The target was a TonB-dependent receptor from Gelidibacter, possibly just one domain of it. Its site was a long β-strand, together with the flanking loops and a few residues on other strands.

The target sequence: MNDQTHLNISKTVSSTLSAETFFKNYPNIEIGYTKDFNSYRSFQTTNNFENNSFFANLQYDFLKDFIFKADYSFDSYTNKSSKVKNTFDNANVSLFYQKEDSAWGFEINAANLFDTKYKQQNSFDSFLISDSKTFILPRIIMFKVIYKL

The starting design, a 72-residue minibinder: LPEPSPPLPDGEDGIRIRAHNSFNEDDDGEERTVEVSFTYDLPPDADRREIREAIARMLAAAEVVYAFAEDN

The two are predicted to dock like this:
Amino acid sequence: MNDQTHLNISKTVSSTLSAETFFKNYPNIEIGYTKDFNSYRSFQTTNNFENNSFFANLQYDFLKDFIFKADYSFDSYTNKSSKVKNTFDNANVSLFYQKEDSAWGFEINAANLFDTKYKQQNSFDSFLISDSKTFILPRIIMFKVIYKL
Amino acid sequence: LPEPSPPLPDGEDGIRIRAHNSFNEDDDGEERTVEVSFTYDLPPDADRREIREAIARMLAAAEVVYAFAEDN
């Protein structure tokens, strides 16, 4: 029964602007920016959060048989009530090689290029407000062999 | 196998600019959502005026969503 309407109100505003290129003979890039506002009202308490996110991706196919990829992300999370601000960024790179008509592919990649140790966020739902710290796997460099049947 | 490069939208070089704006309200389980999206494809030699106009339209759409959010 909904006798207690308007006890929990969550409002989210989100805006993303992005640009992407489509070139045959040059590296291609995609960049984007997202701004989020979240306001949660429970009983007599209101909590306001703001997130600013940026990403950039690059792909370059070169020398026929090589594909280079890189991606970067940045997040800035703010609890406007407490004025606590947390930032997190991450980057990954990879290089793939496969000779034309070969079933074999080879890849080297680096995940978490900046060796970021954790990401701190506030989470919010109808029953719980929480602050969390998520530990990230360290920078890992891997070599992969891929076979296409 | 890595995926090939994305295909061109019409087989030619170009630039794509996108905007997405949304507002969501959950009032004790009753949801309201407003979304406005814009995509603008430009040639690789698009002039500065064309780019500015595309961005201005995207910002105007964002202002509508934010104005609605502020009033509610």
């Amino acid at each position: 029964m909904n006798d207690q309407t308007h006890l929990n109100i969550s409002k989210t505003v989100s805006s993303t602007l992005s640009a992407e290129t489509f070139f045959k003979n040059y590296p291609n890039i995609e960049i984007g920016y997202t701004k989020d506002f979240n306001s949660y009202r429970s009983f007599q308490t209101t909590n306001n959060f703001e997130n600013n996110s940026f990403f950039a991706n690059l792909q370059y196919d070169f020398l026929k048989d090589f594909i280079f990829k890189a991606d970067y992300s940045f997040d800035s999370y703010t609890n406007k009530s407490s004025k606590v601000k947390n930032t997190f960024d991450n980057a990954n790179v990879s290089l793939f090689y496969q000779k034309e008509d070969s079933a074999w592919g080879f890849e080297i990649n680096a995940a978490n290029l900046f060796d970021t140790k954790y990401k701190q966020q506030n989470s919010f739902d109808s029953f719980l407000i929480s602050d969390s710290k998520t530990f990230i796997l360290p920078r890992i460099i891997m070599f992969k062999v891929i076979y296409k049947l | 196998l890595p995926e090939p490069s994305p295909p061109l939208p019409d087989g030619e070089d170009g630039i794509r600019i996108r905007a997405h704006n949304s507002f969501n309200e959950d009032d004790d389980g009753e949801e309201r959502t407003v979304e406005v999206s814009f995509t603008y494809d430009l040639p690789p030699d698009a002039d500065r005026r064309e780019i500015r106009e595309a961005i201005a339209r995207m910002l105007a759409a964002a202002e509508v969503v934010y104005a609605f959010a502020e009033d509610n």

Nothing here was measured in an assay: all structures and binding outcomes were computed predictions.

The binder's first strand paired with the target's backbone from Asn8 to Phe22, while its helix and N-terminal loop added side-chain contacts. Each step mutated the parent sequence, meaning the best design so far.

The first step made E3M and S22H. Binder Glu3 had grazed target Ile67, and binder Ser22 had paired with the backbone of target Ser14. Predicted binding was about the same. His22 kept the pairing, probably because it needed only main-chain atoms, while the binder's N-terminal loop let go of target Gln59, Asp61 and Phe96.

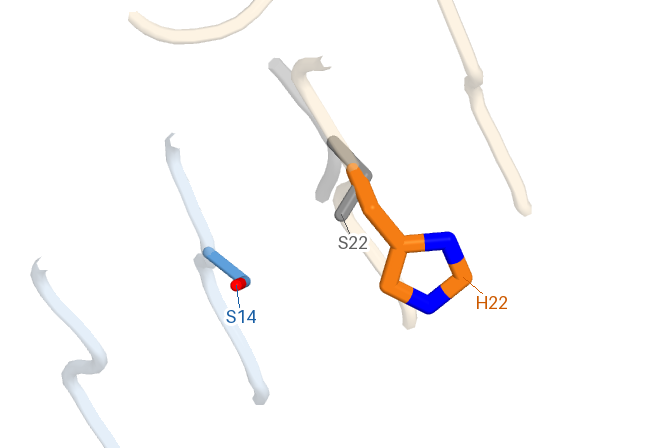
S22H beside target Ser14, with the old side chain gray, the new one orange and the target blue. Dashes in these pictures mark polar contacts in a single prediction; the text follows the consensus of the predictions, so the two can differ.

Step two brought P2L and N21Y, replacing a proline resting on target Phe96 and an asparagine hydrogen-bonded to target Ser15. It scored level with the parent sequence. Leu2 found no lasting partner, and Tyr21 leaned on target Ser15, perhaps compensating for the lost bond.

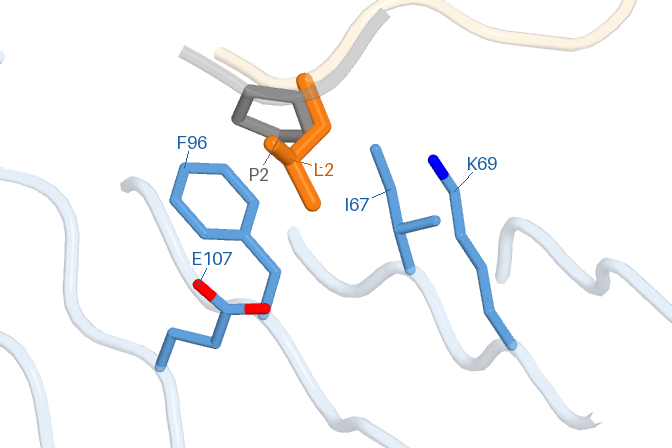
P2L near target Ile67, Lys69, Phe96 and Glu107.

In step three, I17L and E25K altered the pairing strand, where the isoleucine had brushed target Leu17 to Ala19 and the glutamate had lain against target Ile9 and Lys11. This design outperformed the parent sequence in silico, and both mutations were carried forward. The new leucine settled onto target Ala19, while the lysine kept the glutamate's partners. Closer nonpolar packing may have helped, but its effect could not be separated from the charge reversal.

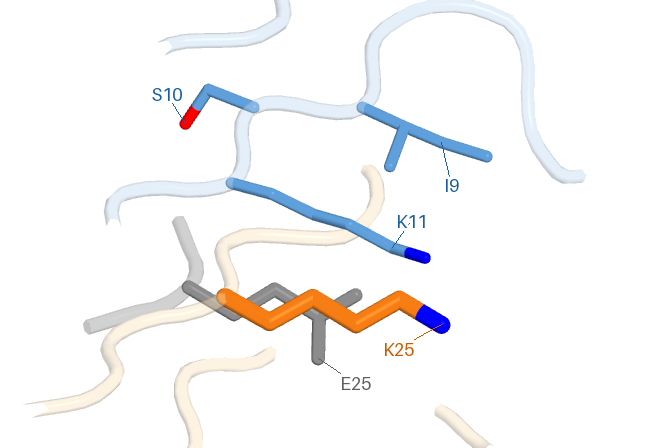
E25K alongside target Ile9, Ser10 and Lys11.

Step four combined G14L and D27M. The glycine had paired with target Phe22, and the aspartate had hydrogen-bonded to target His6 and touched Ile9. The score hardly moved. Leu14 added side-chain contact with target Phe22, and Met27 lay against target Leu7 and Ile9, so new packing may have offset lost bonds to His6.

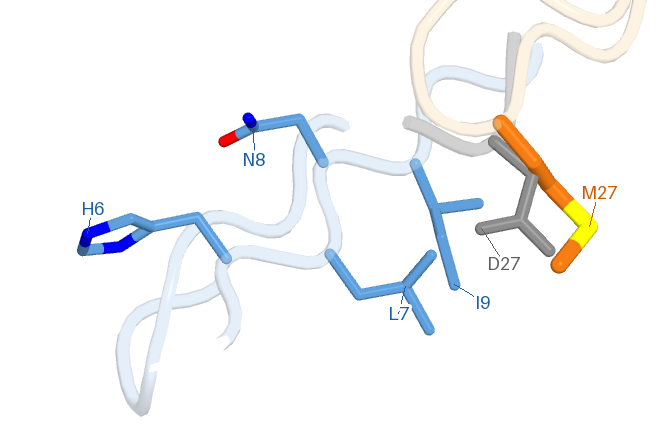
D27M with target His6, Leu7, Asn8 and Ile9.

Next came E3R and A19D. The glutamate's backbone had bonded to target Gln59, and the alanine had skimmed target Thr16 and Leu17. Predicted binding was essentially unchanged. Binder Asp19 met target Leu17, while binder Arg3 and Leu1 came away, suggesting that the N-terminus contributed little.

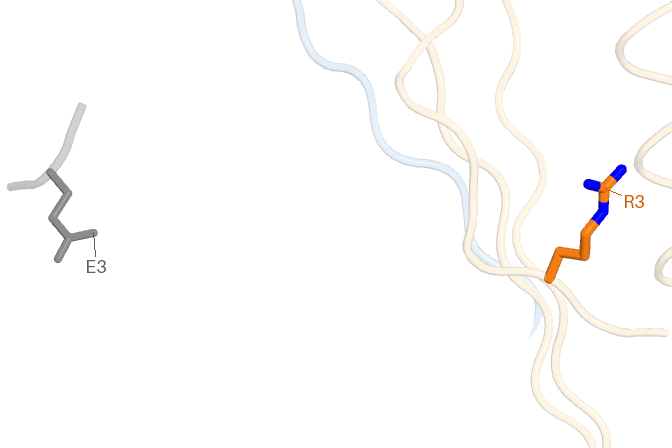
E3R, with the old binder laid onto the new pose and no target residue close enough to draw.

Step six made L8E, at a loop leucine lying on target Phe22, Phe23 and Lys24, and F23Y, at a strand residue against target Lys11 and Val13. The result was a near tie in silico. The tyrosine kept both partners, as a similar ring might, and the glutamate made only glancing contact.

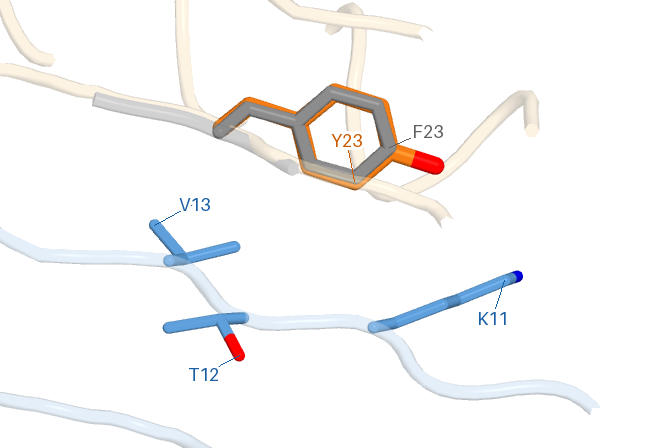
F23Y beside target Lys11, Thr12 and Val13.

In step seven, P7K and D26F replaced a proline grazing target Phe22 and an aspartate paired with target Ser10. The design scored neither above nor below the parent sequence. Binder Phe26 preserved the backbone pairing, which apparently mattered more than the packing lost at binder Leu8, Pro9 and Lys25.

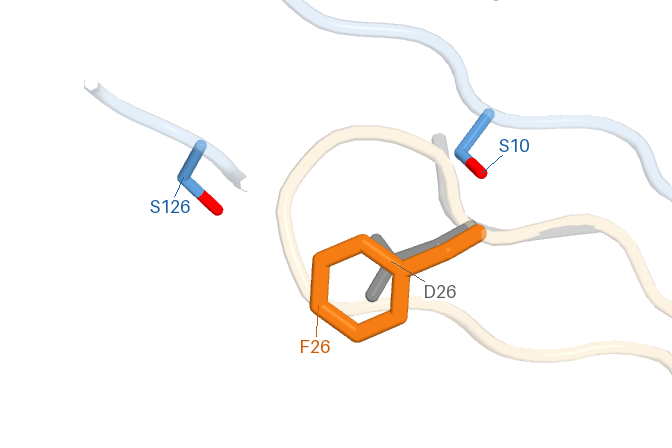
D26F near target Ser10 and Ser126.

Step eight introduced D13I and L17G. The aspartate had touched target Phe23 and bonded to the backbone of target Lys24, and the leucine had rested on target Ala19. Predicted binding held steady. The isoleucine shifted to target Phe22, and the glycine scarcely reached Ala19, which cast doubt on leucine packing as the explanation for step three.

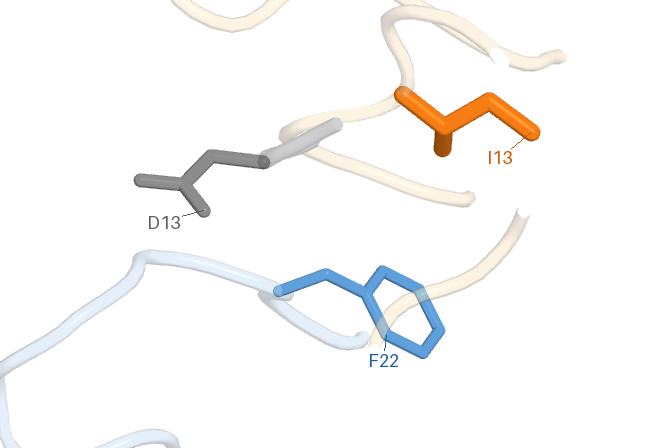
D13I by target Phe22, with the old binder laid onto the new pose.

L1D and G11W followed. Binder Leu1 had sat on target Phe96, Ile146 and Lys148, and the glycine's backbone had bonded to target Lys24. By the score, little changed. Asp1 had no stable contact and Trp11 only brushed target Lys24, so these loop contacts seemed dispensable.

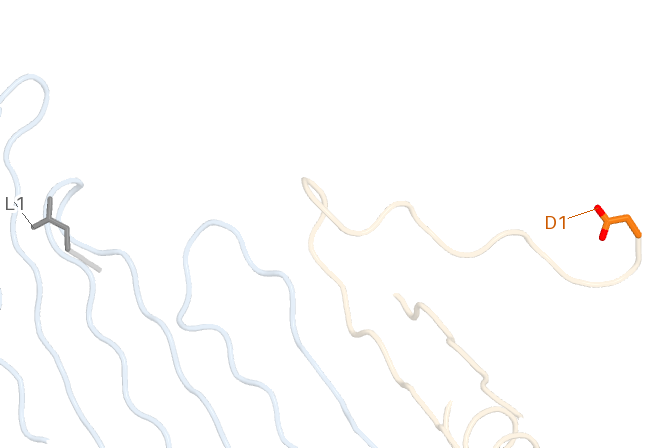
L1D, with the old binder laid onto the new pose and no target residue within drawing range.

Step ten joined D13E with V65F. The aspartate had engaged target Phe23 and Lys24, whereas the valine, on the helix, had no regular partner. Predicted binding was stronger, and this design became the parent sequence. Glu13 kept the bond to the backbone of target Lys24 and lay across Phe22, Phe23 and Lys24. Binder Phe65 just reached target Val13, and binder Tyr66 left target Phe37. Glutamate's extra methylene plausibly improved the fit, although neither mutation was tested alone.

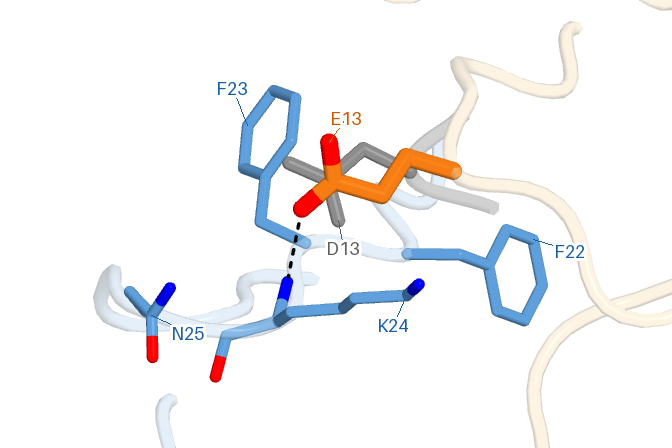
D13E with target Phe22, Phe23, Lys24 and Asn25.

Step eleven tried D26R, at the position paired with target Ser10, and V34K, on the second strand and off the interface. It performed like the new parent sequence in silico. Arg26 maintained the pairing, as aspartate and phenylalanine had, which suggested indifference to charge there.

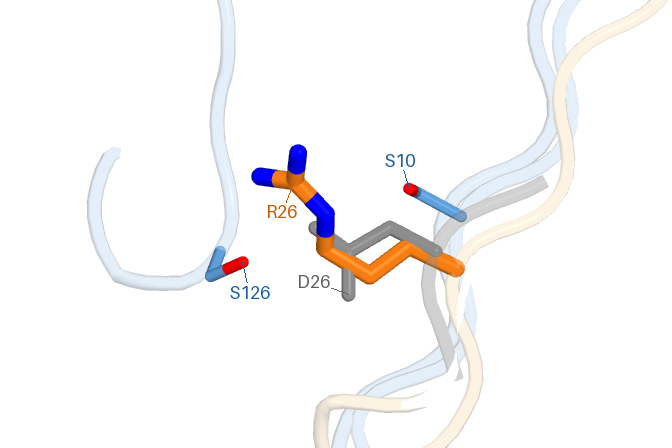
D26R near target Ser10 and Ser126.

In step twelve, F23Y returned with V34L. The phenylalanine had been touching target Lys11, and the valine had no steady partner. There was no appreciable change in score, probably because both conservative replacements left the contacts as they were.

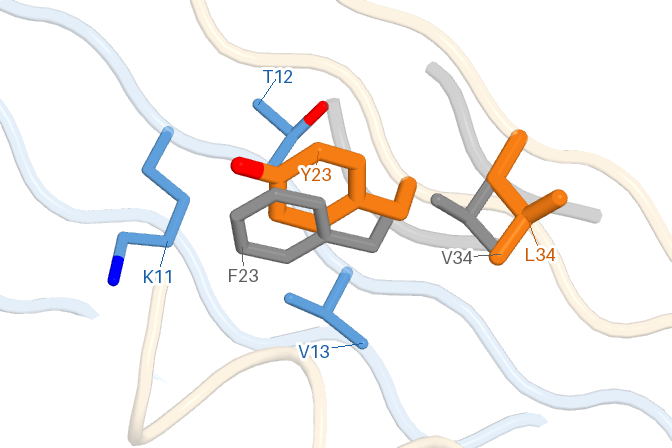
F23Y and V34L, with target Lys11, Thr12 and Val13.

Step thirteen made E13M and H20Q. The glutamate had spanned target Phe22 to Lys24, and the histidine had paired with target Thr16. Predicted binding stayed comparable. Gln20 retained the pairing, and Met13 covered the same residues without the hydrogen bond, hinting that reach mattered more there than charge.

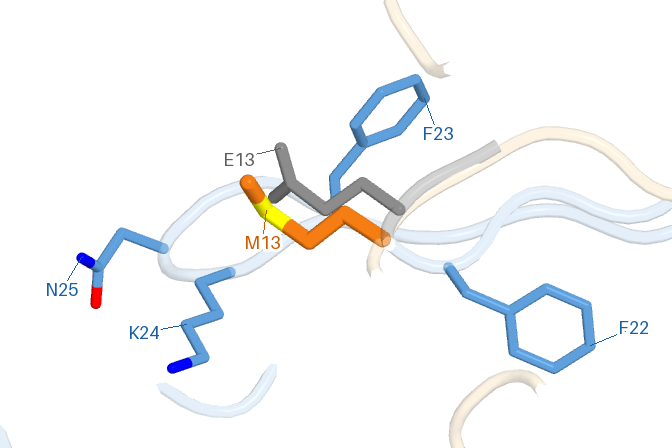
E13M with target Phe22, Phe23, Lys24 and Asn25.

M58W and L59I, in step fourteen, changed neighboring helix residues that both pressed against target Leu17. The design scored below the parent sequence. Trp58 touched target Leu17 and Ser18, but Ile59 nearly lost hold of Leu17. A bulky ring or a β-branched side chain may have spoiled the fit around that leucine, and either mutation could have been responsible.

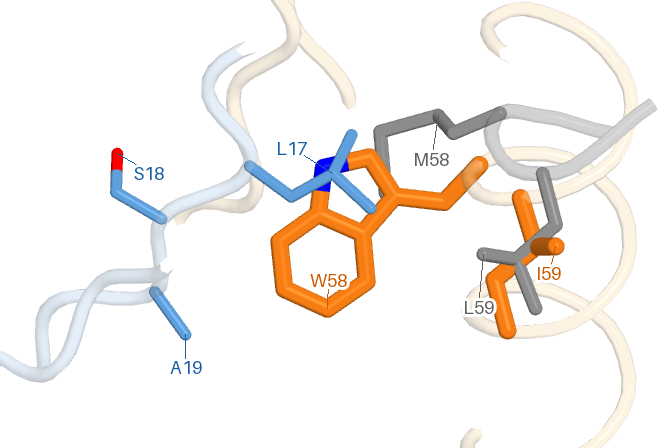
M58W and L59I by target Leu17, Ser18 and Ala19.

Step fifteen brought L1W and D27I. The leucine had rested on target Phe96 and Lys148, and the aspartate had engaged target His6 and Ile9. The score was much the same. Trp1 spread further, onto target Gln98, Gly105 and Ile146, while Ile27 kept only Ile9. Gains and losses may have cancelled, or both may have been minor.

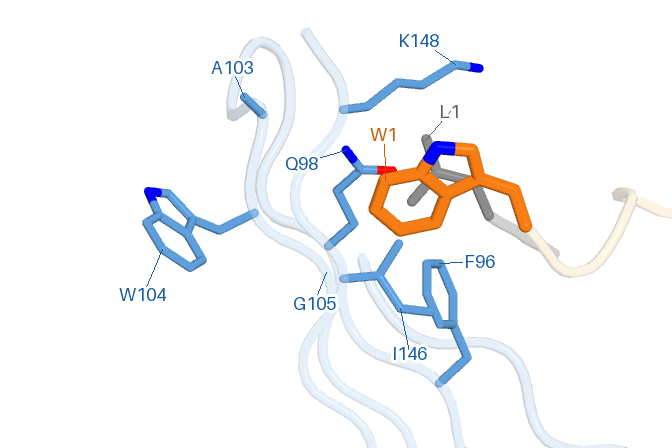
L1W among target Phe96, Gln98, Gly105, Ile146 and Lys148.

In step sixteen, S22H replaced the serine paired with target Ser14, and D27T the aspartate bonded to target His6. The variant was neither superior nor inferior by the score. The histidine stayed paired, and the threonine merely skimmed target Asn8 and Ile9, so the His6 bond appeared unnecessary.

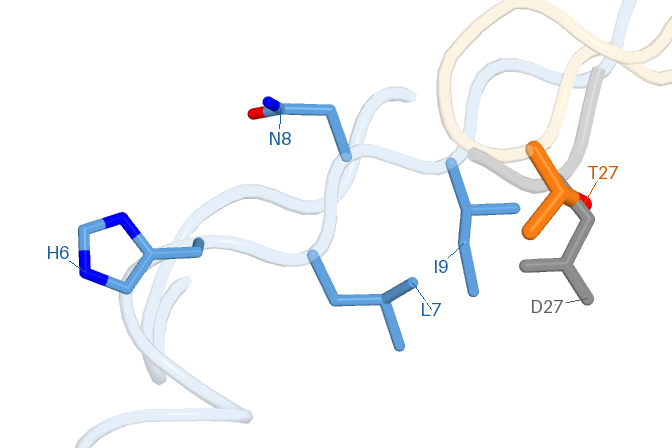
D27T with target His6, Leu7, Asn8 and Ile9.

Step seventeen made P9D, at a proline by then without a lasting contact, and F65W, at the ring grazing target Val13. Predicted binding remained similar. The aspartate stayed free, and the tryptophan brushed target Val13 to Ser15, probably too lightly to matter.

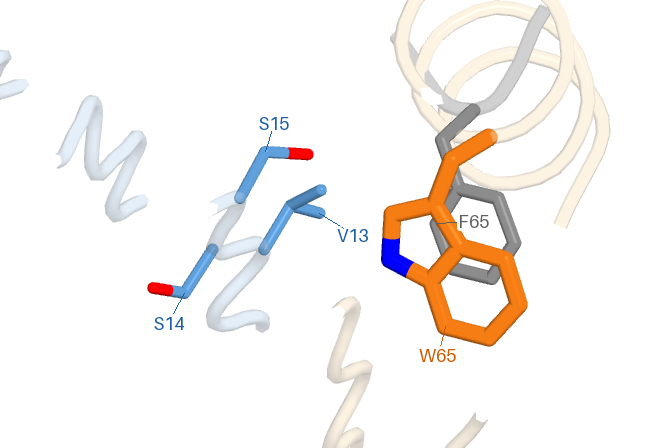
F65W beside target Val13, Ser14 and Ser15.

The best design was therefore that of step ten, which carried D13E, I17L, E25K and V65F and outperformed the start in silico, with a confidently predicted interface.

Its sequence: LPEPSPPLPDGEEGIRLRAHNSFNKDDDGEERTVEVSFTYDLPPDADRREIREAIARMLAAAEVFYAFAEDN

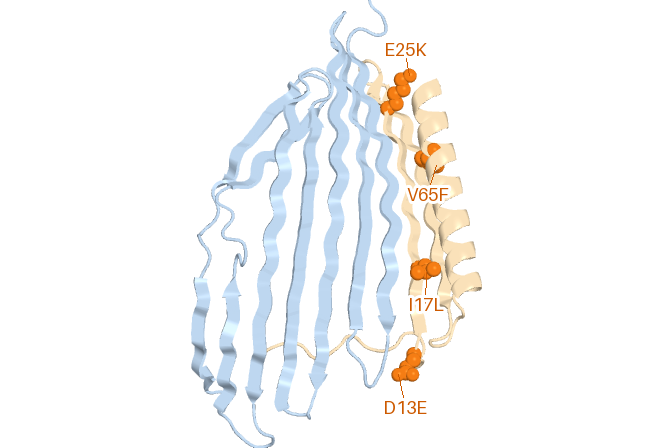
The final complex, with the target pale blue, the binder pale orange and side chains that differ from the start as orange spheres.

What the predictions favored was a long binder strand paired with the target's backbone through the even positions from 14 to 28. Among these, positions 14, 20, 22 and 26 accepted different side chains without losing the pairing. Between them, the best design had leucine at 17 against target Ala19, an aromatic ring at 23 against target Lys11, and lysine at 25 against target Ile9. The leucine and lysine were favored as a pair, though a later design tolerated glycine at 17.

Beyond the strand, the predictions favored a long, flexible side chain at binder position 13, glutamate or methionine, across target Phe22 to Lys24, in company with an aromatic residue at 65. On the helix, Met58 and Leu59 covered target Leu17, while the untested Tyr66 and Ala69 covered target Val13. Extra contacts at the N-terminus brought no evident predicted gain. The change to avoid was tryptophan at 58 together with isoleucine at 59, where the predictions preferred methionine and leucine, nonpolar side chains well suited to a helix.